Biochemist: The target is an SMI1/KNR4 family protein, with this sequence: MPTSEDNLIDVIRASGLKVHAVHGNDPGPSVEAAWRAMAGFSVEPSATVPLKGDLGGVHDLWLHHARRAGVVGDDGLFLITAVVTGSWEVGWVWVRLTDTADVSRLVDDQGRIEFIARSASGDHICGVTAEEYDYWVVSLAL

The starting design is a 66-residue minibinder: MNKEERKEFARRLIEEFADYSDEEYEEALEEAYEAGYLPAFIKLFLISGEKPDKKAFFEFLKEQLQ

Here is the predicted structure of the unmutated complex.
């Protein structure tokens, strides 16, 4: 039976991101801390895309905000988590952006885009989450 | 949902689910998640490697209401 780590890595690789390592002992904010921040009641989206609209632009829209916030470095390195059973226990996964990457493929079991990217420093996150009518691109300092 | 709508929704969840069994609570949240009505904050408690902890969920909601 595949592990939670195997499932998370499989989803991440299917999005076209290059996996470097699982980083369970990272000293920065945990996956749980990042999701709690995304869940905060004061969160406002940096951008929205209608759930029923064309999702072809989601990757570029997310990347724009992720680079502006310093989440995706100039070298294309960052940390990521996605919604897979047990992913909180697996921790962050180190990845590198590639020319073929498409974060709109980071979907949960309902087919909705759900993920958080974190800067290597841990000071910022940028993710995409499904809300009632729109996907929200959310950029937050931690 | 805006901040005030989220607060009102959280108050209603706490009141409505207070007497649910753990199983009733879990089924109700799973149905709402599958229907796509749940805000992002509820999703964080459905997708762990373990069943959602109702107590921790309510404590999170109460923190956000302060």

How does it sit?

Structural biologist: Its first and fourth helices gather around Phe41, on a target loop. Its third helix lies against the target's Trp35, Ala39 and Thr129, and the following loop reaches the target's Val83 and Trp88. All the structures and binding changes here come from computation, not measurement.

Biochemist: With that as the parent, what does Glu34 to Lys do?

Structural biologist: Glu34, on the binder's second helix, rests against target Gln110. The modelled interaction stays about the same, so the parent stands. Lys34 makes a backbone hydrogen bond to target Arg112, and the charge here seems to matter little.

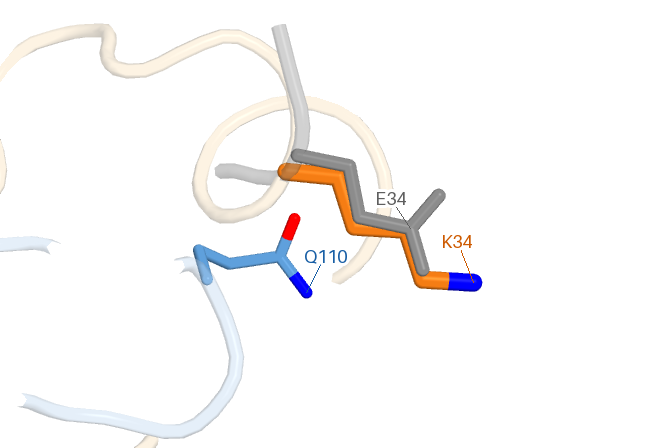
Glu34 to Lys near target Gln110, with the old side chain gray, the new one orange and target residues blue. In every panel, a dashed line is a polar contact in that particular model; a bond that most other predictions lack is treated as absent in the text.

Biochemist: And Ser48 to Thr?

Structural biologist: Ser48, in the loop after the third helix, touches target Trp88. This candidate is predicted to bind about as well as the parent and is not kept. Threonine touches the same ring, its extra methyl apparently adding little.

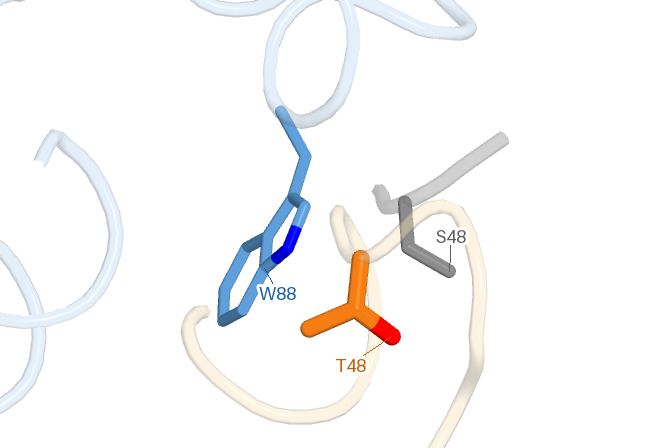
Ser48 to Thr beside target Trp88.

Biochemist: What about Tyr25 to Leu, Leu38 to Ser and Ser48 to Pro together?

Structural biologist: Tyr25, on the second helix, has no steady target contact, loop residue Leu38 grazes target Ala130, and Ser48 meets target Trp88. The modelled interaction gets much stronger, making this the new parent. Leu25 still lacks a steady contact, Ser38 hydrogen-bonds to the Ala130 backbone, and Pro48 lies against target Val83, Val84 and Thr85. Binder Ile47 also shifts from Val83 to Trp88. Proline may stiffen the loop in a fitting shape, but this candidate cannot separate the three substitutions.

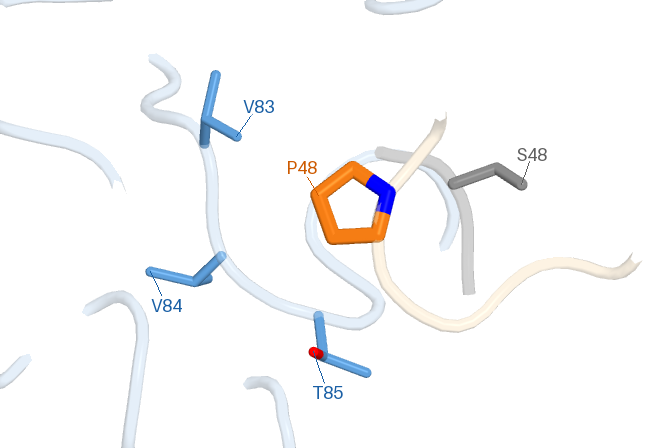
Ser48 to Pro near target Val83, Val84 and Thr85, with the old binder laid onto the new pose.

Biochemist: How does Tyr33 to Gln fare?

Structural biologist: From the second helix, Tyr33 hydrogen-bonds to target Asp108, leans on target Gln110 and makes a backbone hydrogen bond to target Arg112. The candidate is expected to be a stronger binder and becomes the parent. Gln33 lies along Arg112 and hydrogen-bonds to it. A flexible amide probably suits that arginine better than a bulky ring does.

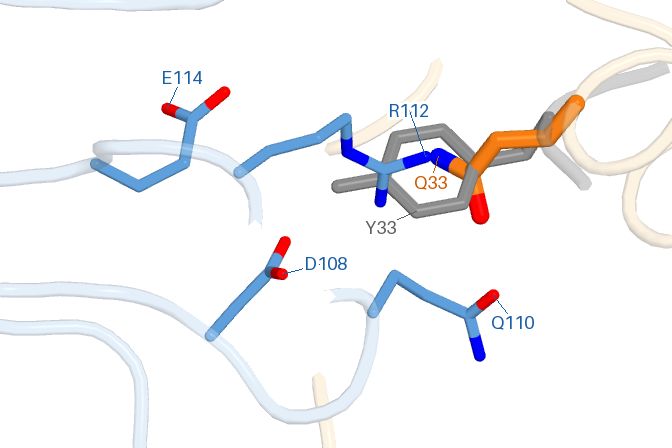
Tyr33 to Gln among target Asp108, Gln110, Arg112 and Glu114.

Biochemist: What happens with Tyr37 to Phe?

Structural biologist: Tyr37, in a binder loop, just brushes target Glu132 and Tyr133. The modelled interaction gets weaker, so tyrosine stays. Phe37 holds no steady contact, and binder Met1 loses touch with target Glu131 and Glu132. The hydroxyl may help organize this polar edge.

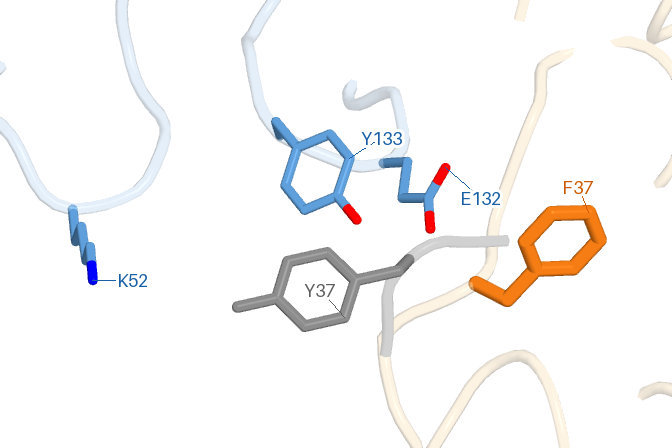
Tyr37 to Phe near target Lys52, Glu132 and Tyr133.

Biochemist: And Phe60 to Leu?

Structural biologist: Phe60, on the fourth helix, covers target Ala39. With leucine, the design is predicted to bind much worse and is dropped. Leu60 touches target Arg36 instead, binder Glu63 loses its salt bridge to that arginine, and binder Leu44 leaves target Trp88. The ring probably fills space that keeps its neighbors in position.

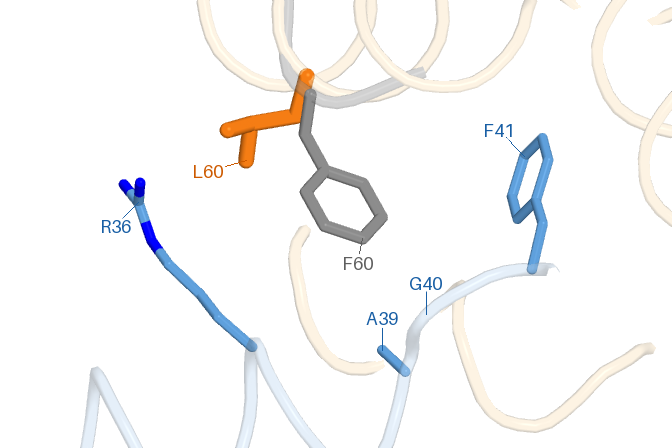
Phe60 to Leu with target Arg36, Ala39, Gly40 and Phe41.

Biochemist: What does Ala10 to Leu do?

Structural biologist: Ala10, on the first helix, sits against target Phe41. This is expected to be a far weaker binder, so alanine remains. No reliable bound arrangement emerges, but leucine plausibly crowds a spot that has room for a methyl group.

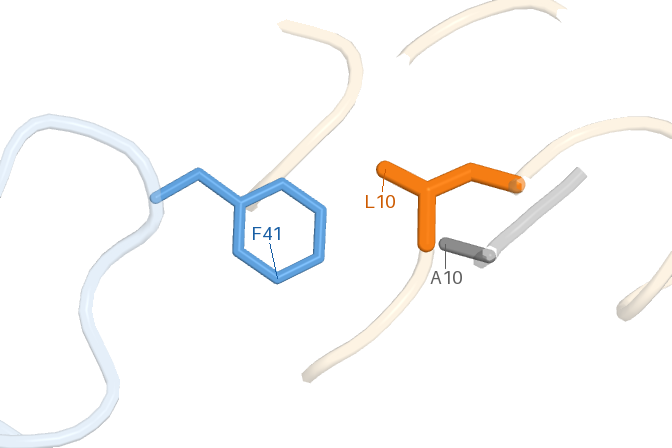
Ala10 to Leu beside target Phe41, with the variant laid onto the earlier design's pose.

Biochemist: How about Leu44 to Val?

Structural biologist: Leu44, on the third helix, nestles among target Trp35, Arg36, Ala39 and Trp88. The candidate is predicted to bind worse, and the parent stands. Val44 reaches only Arg36, so it seems too short for this largely hydrophobic patch.

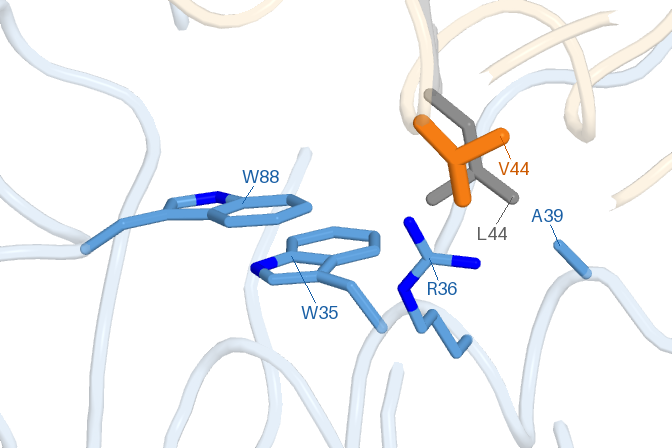
Leu44 to Val among target Trp35, Arg36, Ala39 and Trp88.

Biochemist: And Ser38 to Leu, the starting residue?

Structural biologist: In this parent, Ser38 only skims target Glu131 and Glu132. Predicted binding is essentially unchanged, and serine stays. Leu38 forms a backbone-to-backbone hydrogen bond with Glu132, which needs no particular side chain. This suggests that serine contributes little to the earlier triple substitution's gain.

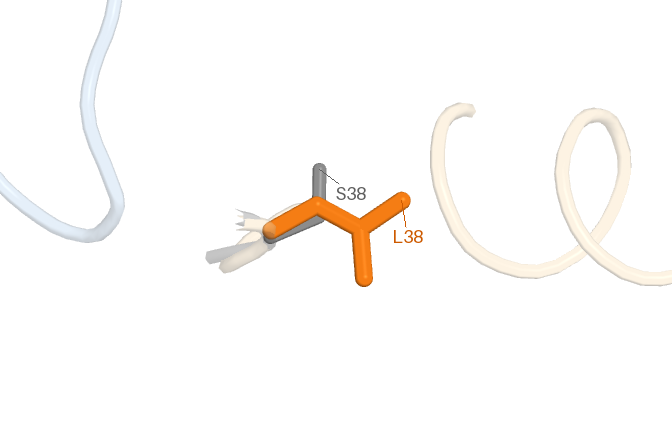
Ser38 to Leu, with no target residue close enough to be drawn.

Biochemist: What about Ile47 to Met?

Structural biologist: Ile47, in the loop after the third helix, contacts target Trp88. Here the modelled interaction gets stronger, and the candidate becomes the parent. Met47 keeps Trp88 and adds target Trp35 and Val83, while binder Pro48 gains target Thr85 and binder Glu50 gains Trp88. The longer, flexible side chain likely reaches farther across this hydrophobic surface.

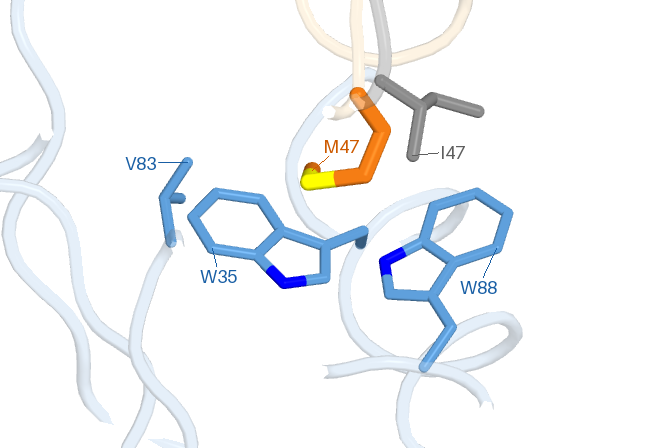
Ile47 to Met with target Trp35, Val83 and Trp88.

Biochemist: How does Ser38 to Asn fare?

Structural biologist: Ser38 still lies at the fringe of target Glu131 and Glu132. The candidate is expected to be a weaker binder and is set aside. Asn38 merely grazes those residues and target Arg112 and Ala130, while binder Ala40 loses target Thr129. These light contacts offer no clear explanation.

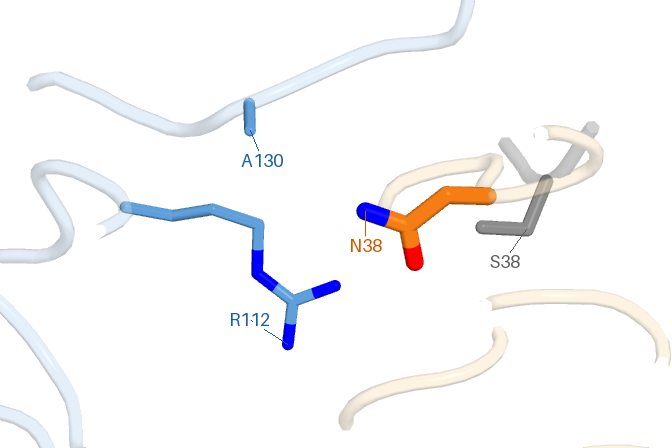
Ser38 to Asn near target Arg112 and Ala130.

Biochemist: What of Arg6 to Ser, Gln33 to Val and Gly49 to Ala together?

Structural biologist: Arg6, on the first helix, hydrogen-bonds to the target backbone at Gly40, Phe41 and Val43, and lies against target Phe41 and Trp136. Gln33 engages target Arg112, and loop residue Gly49 brushes target Thr85 and Gly86. The modelled interaction gets much weaker, so none is kept. Ser6 retains only a contact with target Phe41, Val33 grazes target Gln110, and Ala49 skims target Gly86 and Glu89. The lost hydrogen bonds are a likely cause, though each substitution's share is unknown.

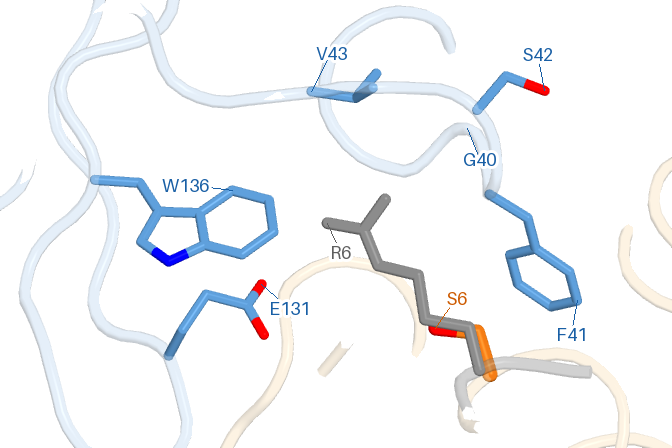
Arg6 to Ser with target Gly40, Phe41, Ser42, Val43, Glu131 and Trp136.

Biochemist: And Gln64 to Thr?

Structural biologist: Gln64, on the fourth helix, rests on target Phe41 and hydrogen-bonds to its backbone. This candidate is predicted to bind far worse, so glutamine stays. There is no dependable pose to inspect, but threonine may be too short to make that bond.

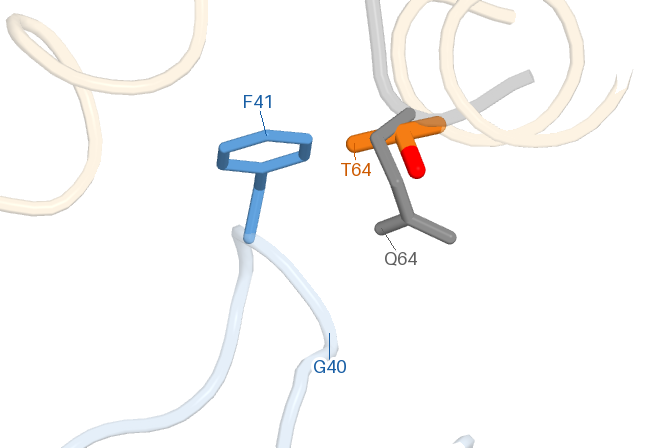
Gln64 to Thr near target Gly40 and Phe41.

Biochemist: What happens with Ala10 to Leu, Leu44 to Ala and Leu61 to Arg?

Structural biologist: Ala10 and the fourth helix's Leu61 both touch target Phe41, while Leu44 occupies the patch by target Trp35 and Trp88. The combination is expected to be a much weaker binder and is discarded. Its placement is uncertain. Crowding, lost hydrophobic contact and a charge beside the ring could all contribute, but Ala10 to Leu is very costly alone, so the others cannot be judged here.

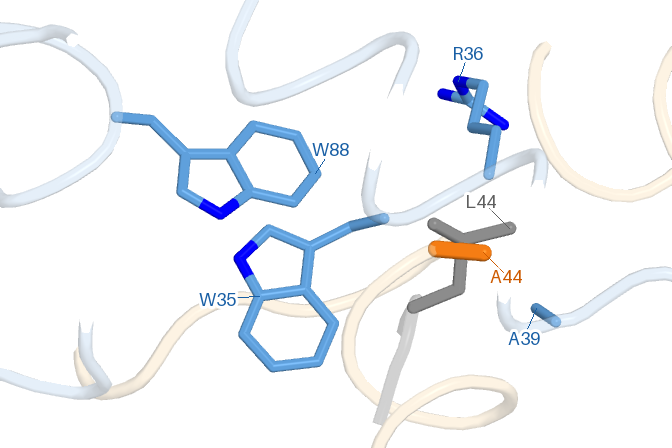
Leu44 to Ala among target Trp35, Arg36, Ala39 and Trp88.

Biochemist: How about Ser38 to Glu?

Structural biologist: Ser38 lightly touches target Glu131 and Glu132. With glutamate the modelled interaction gets weaker, and serine remains. Glu38 only brushes that pair and target Ala130. Repulsion between acidic groups is possible, but neutral asparagine also loses ground, so the contacts leave this position unexplained.

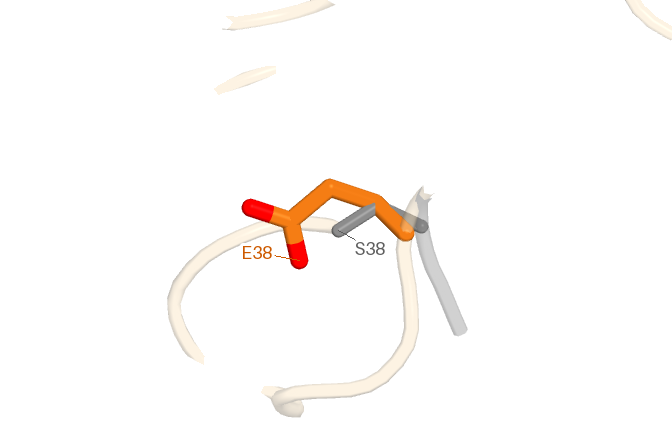
Ser38 to Glu, with no target residue near enough to be drawn.

Biochemist: What does Gln64 to Val do?

Structural biologist: Gln64 offers target Phe41 both packing and a hydrogen bond to its backbone. A far weaker binder is expected, and the parent stands. Val64 still touches that residue but cannot make the bond, and binder Arg6 loses its bond to target Gly40. Together with threonine, this suggests the position needs both reach and a polar tip.

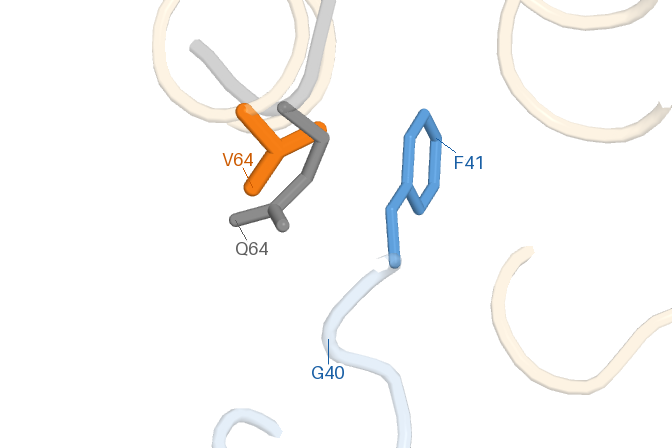
Gln64 to Val near target Gly40 and Phe41.

Biochemist: And Ala10 to Leu alone, on the parent carrying Met47?

Structural biologist: Ala10 still meets target Phe41. The candidate is again predicted to bind much worse and is not kept. It settles into no trustworthy pose, consistent with crowding that the substitution at 47 does not relieve.

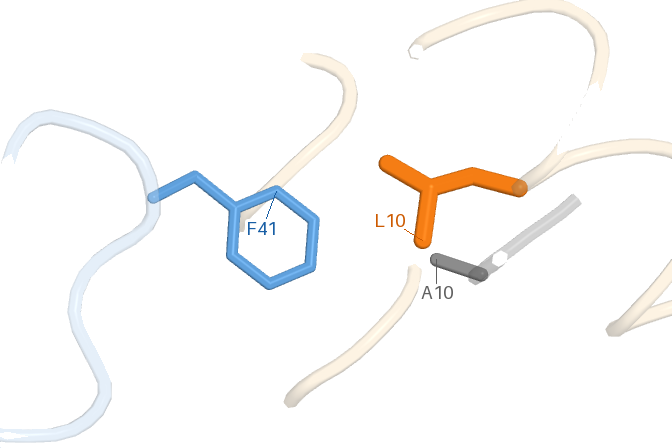
Ala10 to Leu next to target Phe41, with the variant laid onto the earlier design's pose.

Biochemist: What about Arg6 to Met, Gln33 to Lys and Phe60 to Asn together?

Structural biologist: Arg6 hydrogen-bonds to the backbone of the target's Phe41 loop, Gln33 bonds to target Arg112, and Phe60 covers target Ala39. The candidate is expected to be a much weaker binder, so the parent stands. Its position is too uncertain to read contacts from. Methionine lacks arginine's hydrogen-bond donors and asparagine lacks the ring, both plausible costs, but no single substitution can be blamed.

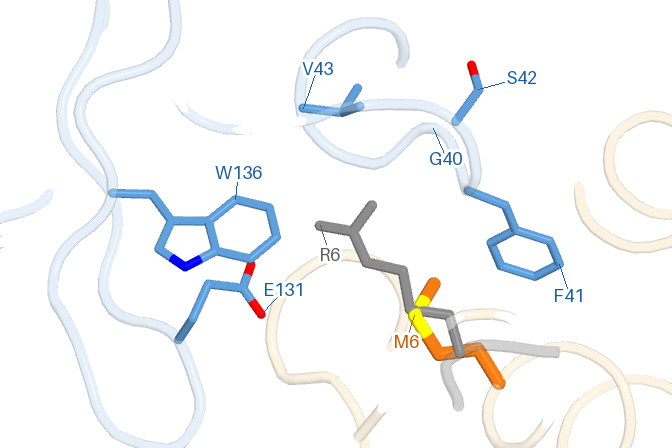
Arg6 to Met with target Gly40, Phe41, Ser42, Val43, Glu131 and Trp136.

Biochemist: How does Lys7 to Trp fare?

Structural biologist: Lys7, on the first helix, lies against target Phe41. The modelled interaction gets far weaker, so lysine stays. Trp7 touches the same residue, while elsewhere binder Pro48 loses its backbone hydrogen bond with target Gly86. The bulky ring may shift the binder, though the contacts hardly explain so large a loss.

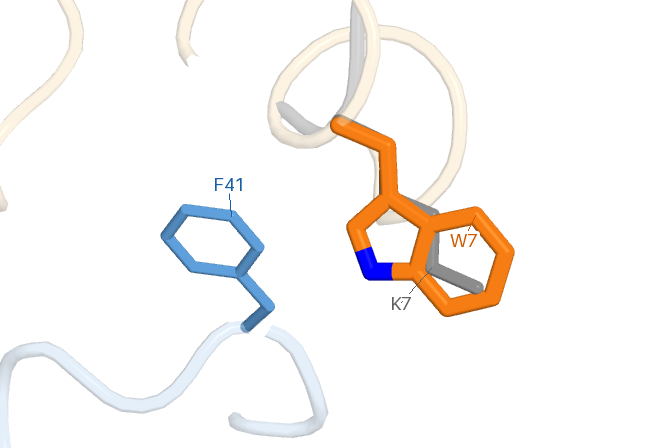
Lys7 to Trp beside target Phe41.

Biochemist: Which design ranks best overall?

Structural biologist: The one carrying Tyr25 to Leu, Tyr33 to Gln, Leu38 to Ser, Ile47 to Met and Ser48 to Pro. It is predicted to bind far better than the start, with a confidently modelled interface. Its sequence is: MNKEERKEFARRLIEEFADYSDEELEEALEEAQEAGYSPAFIKLFLMPGEKPDKKAFFEFLKEQLQ

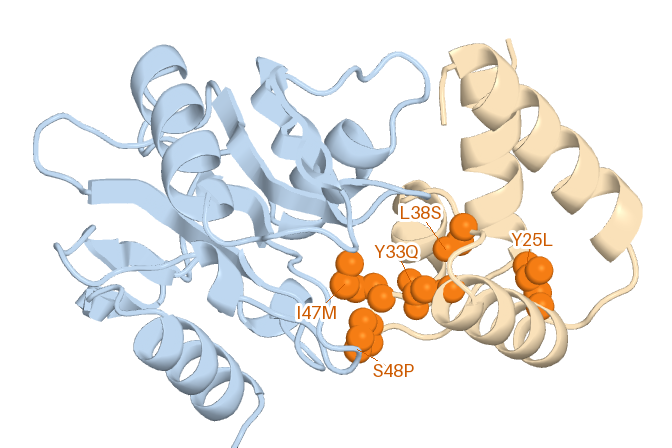
The whole final complex, with the target pale blue, the binder pale orange and the side chains that differ from the start as orange spheres.

Biochemist: So what does this target want from a binder?

Structural biologist: The predictions favor a close fit around target Phe41, with small Ala10 against the ring, Lys7 and Leu61 alongside, and long, polar Arg6 and Gln64 bonding to that loop's backbone. They favor aromatic Phe60 over target Ala39, and hydrophobic side chains with reach, Leu44 and Met47, against target Trp35 and Trp88, probably helped by Pro48. Glutamine at 33 suits target Arg112. They disfavor added bulk at binder positions 7 and 10, smaller side chains at 44, 60 and 64, losing the Tyr37 hydroxyl, and asparagine or glutamate at 38.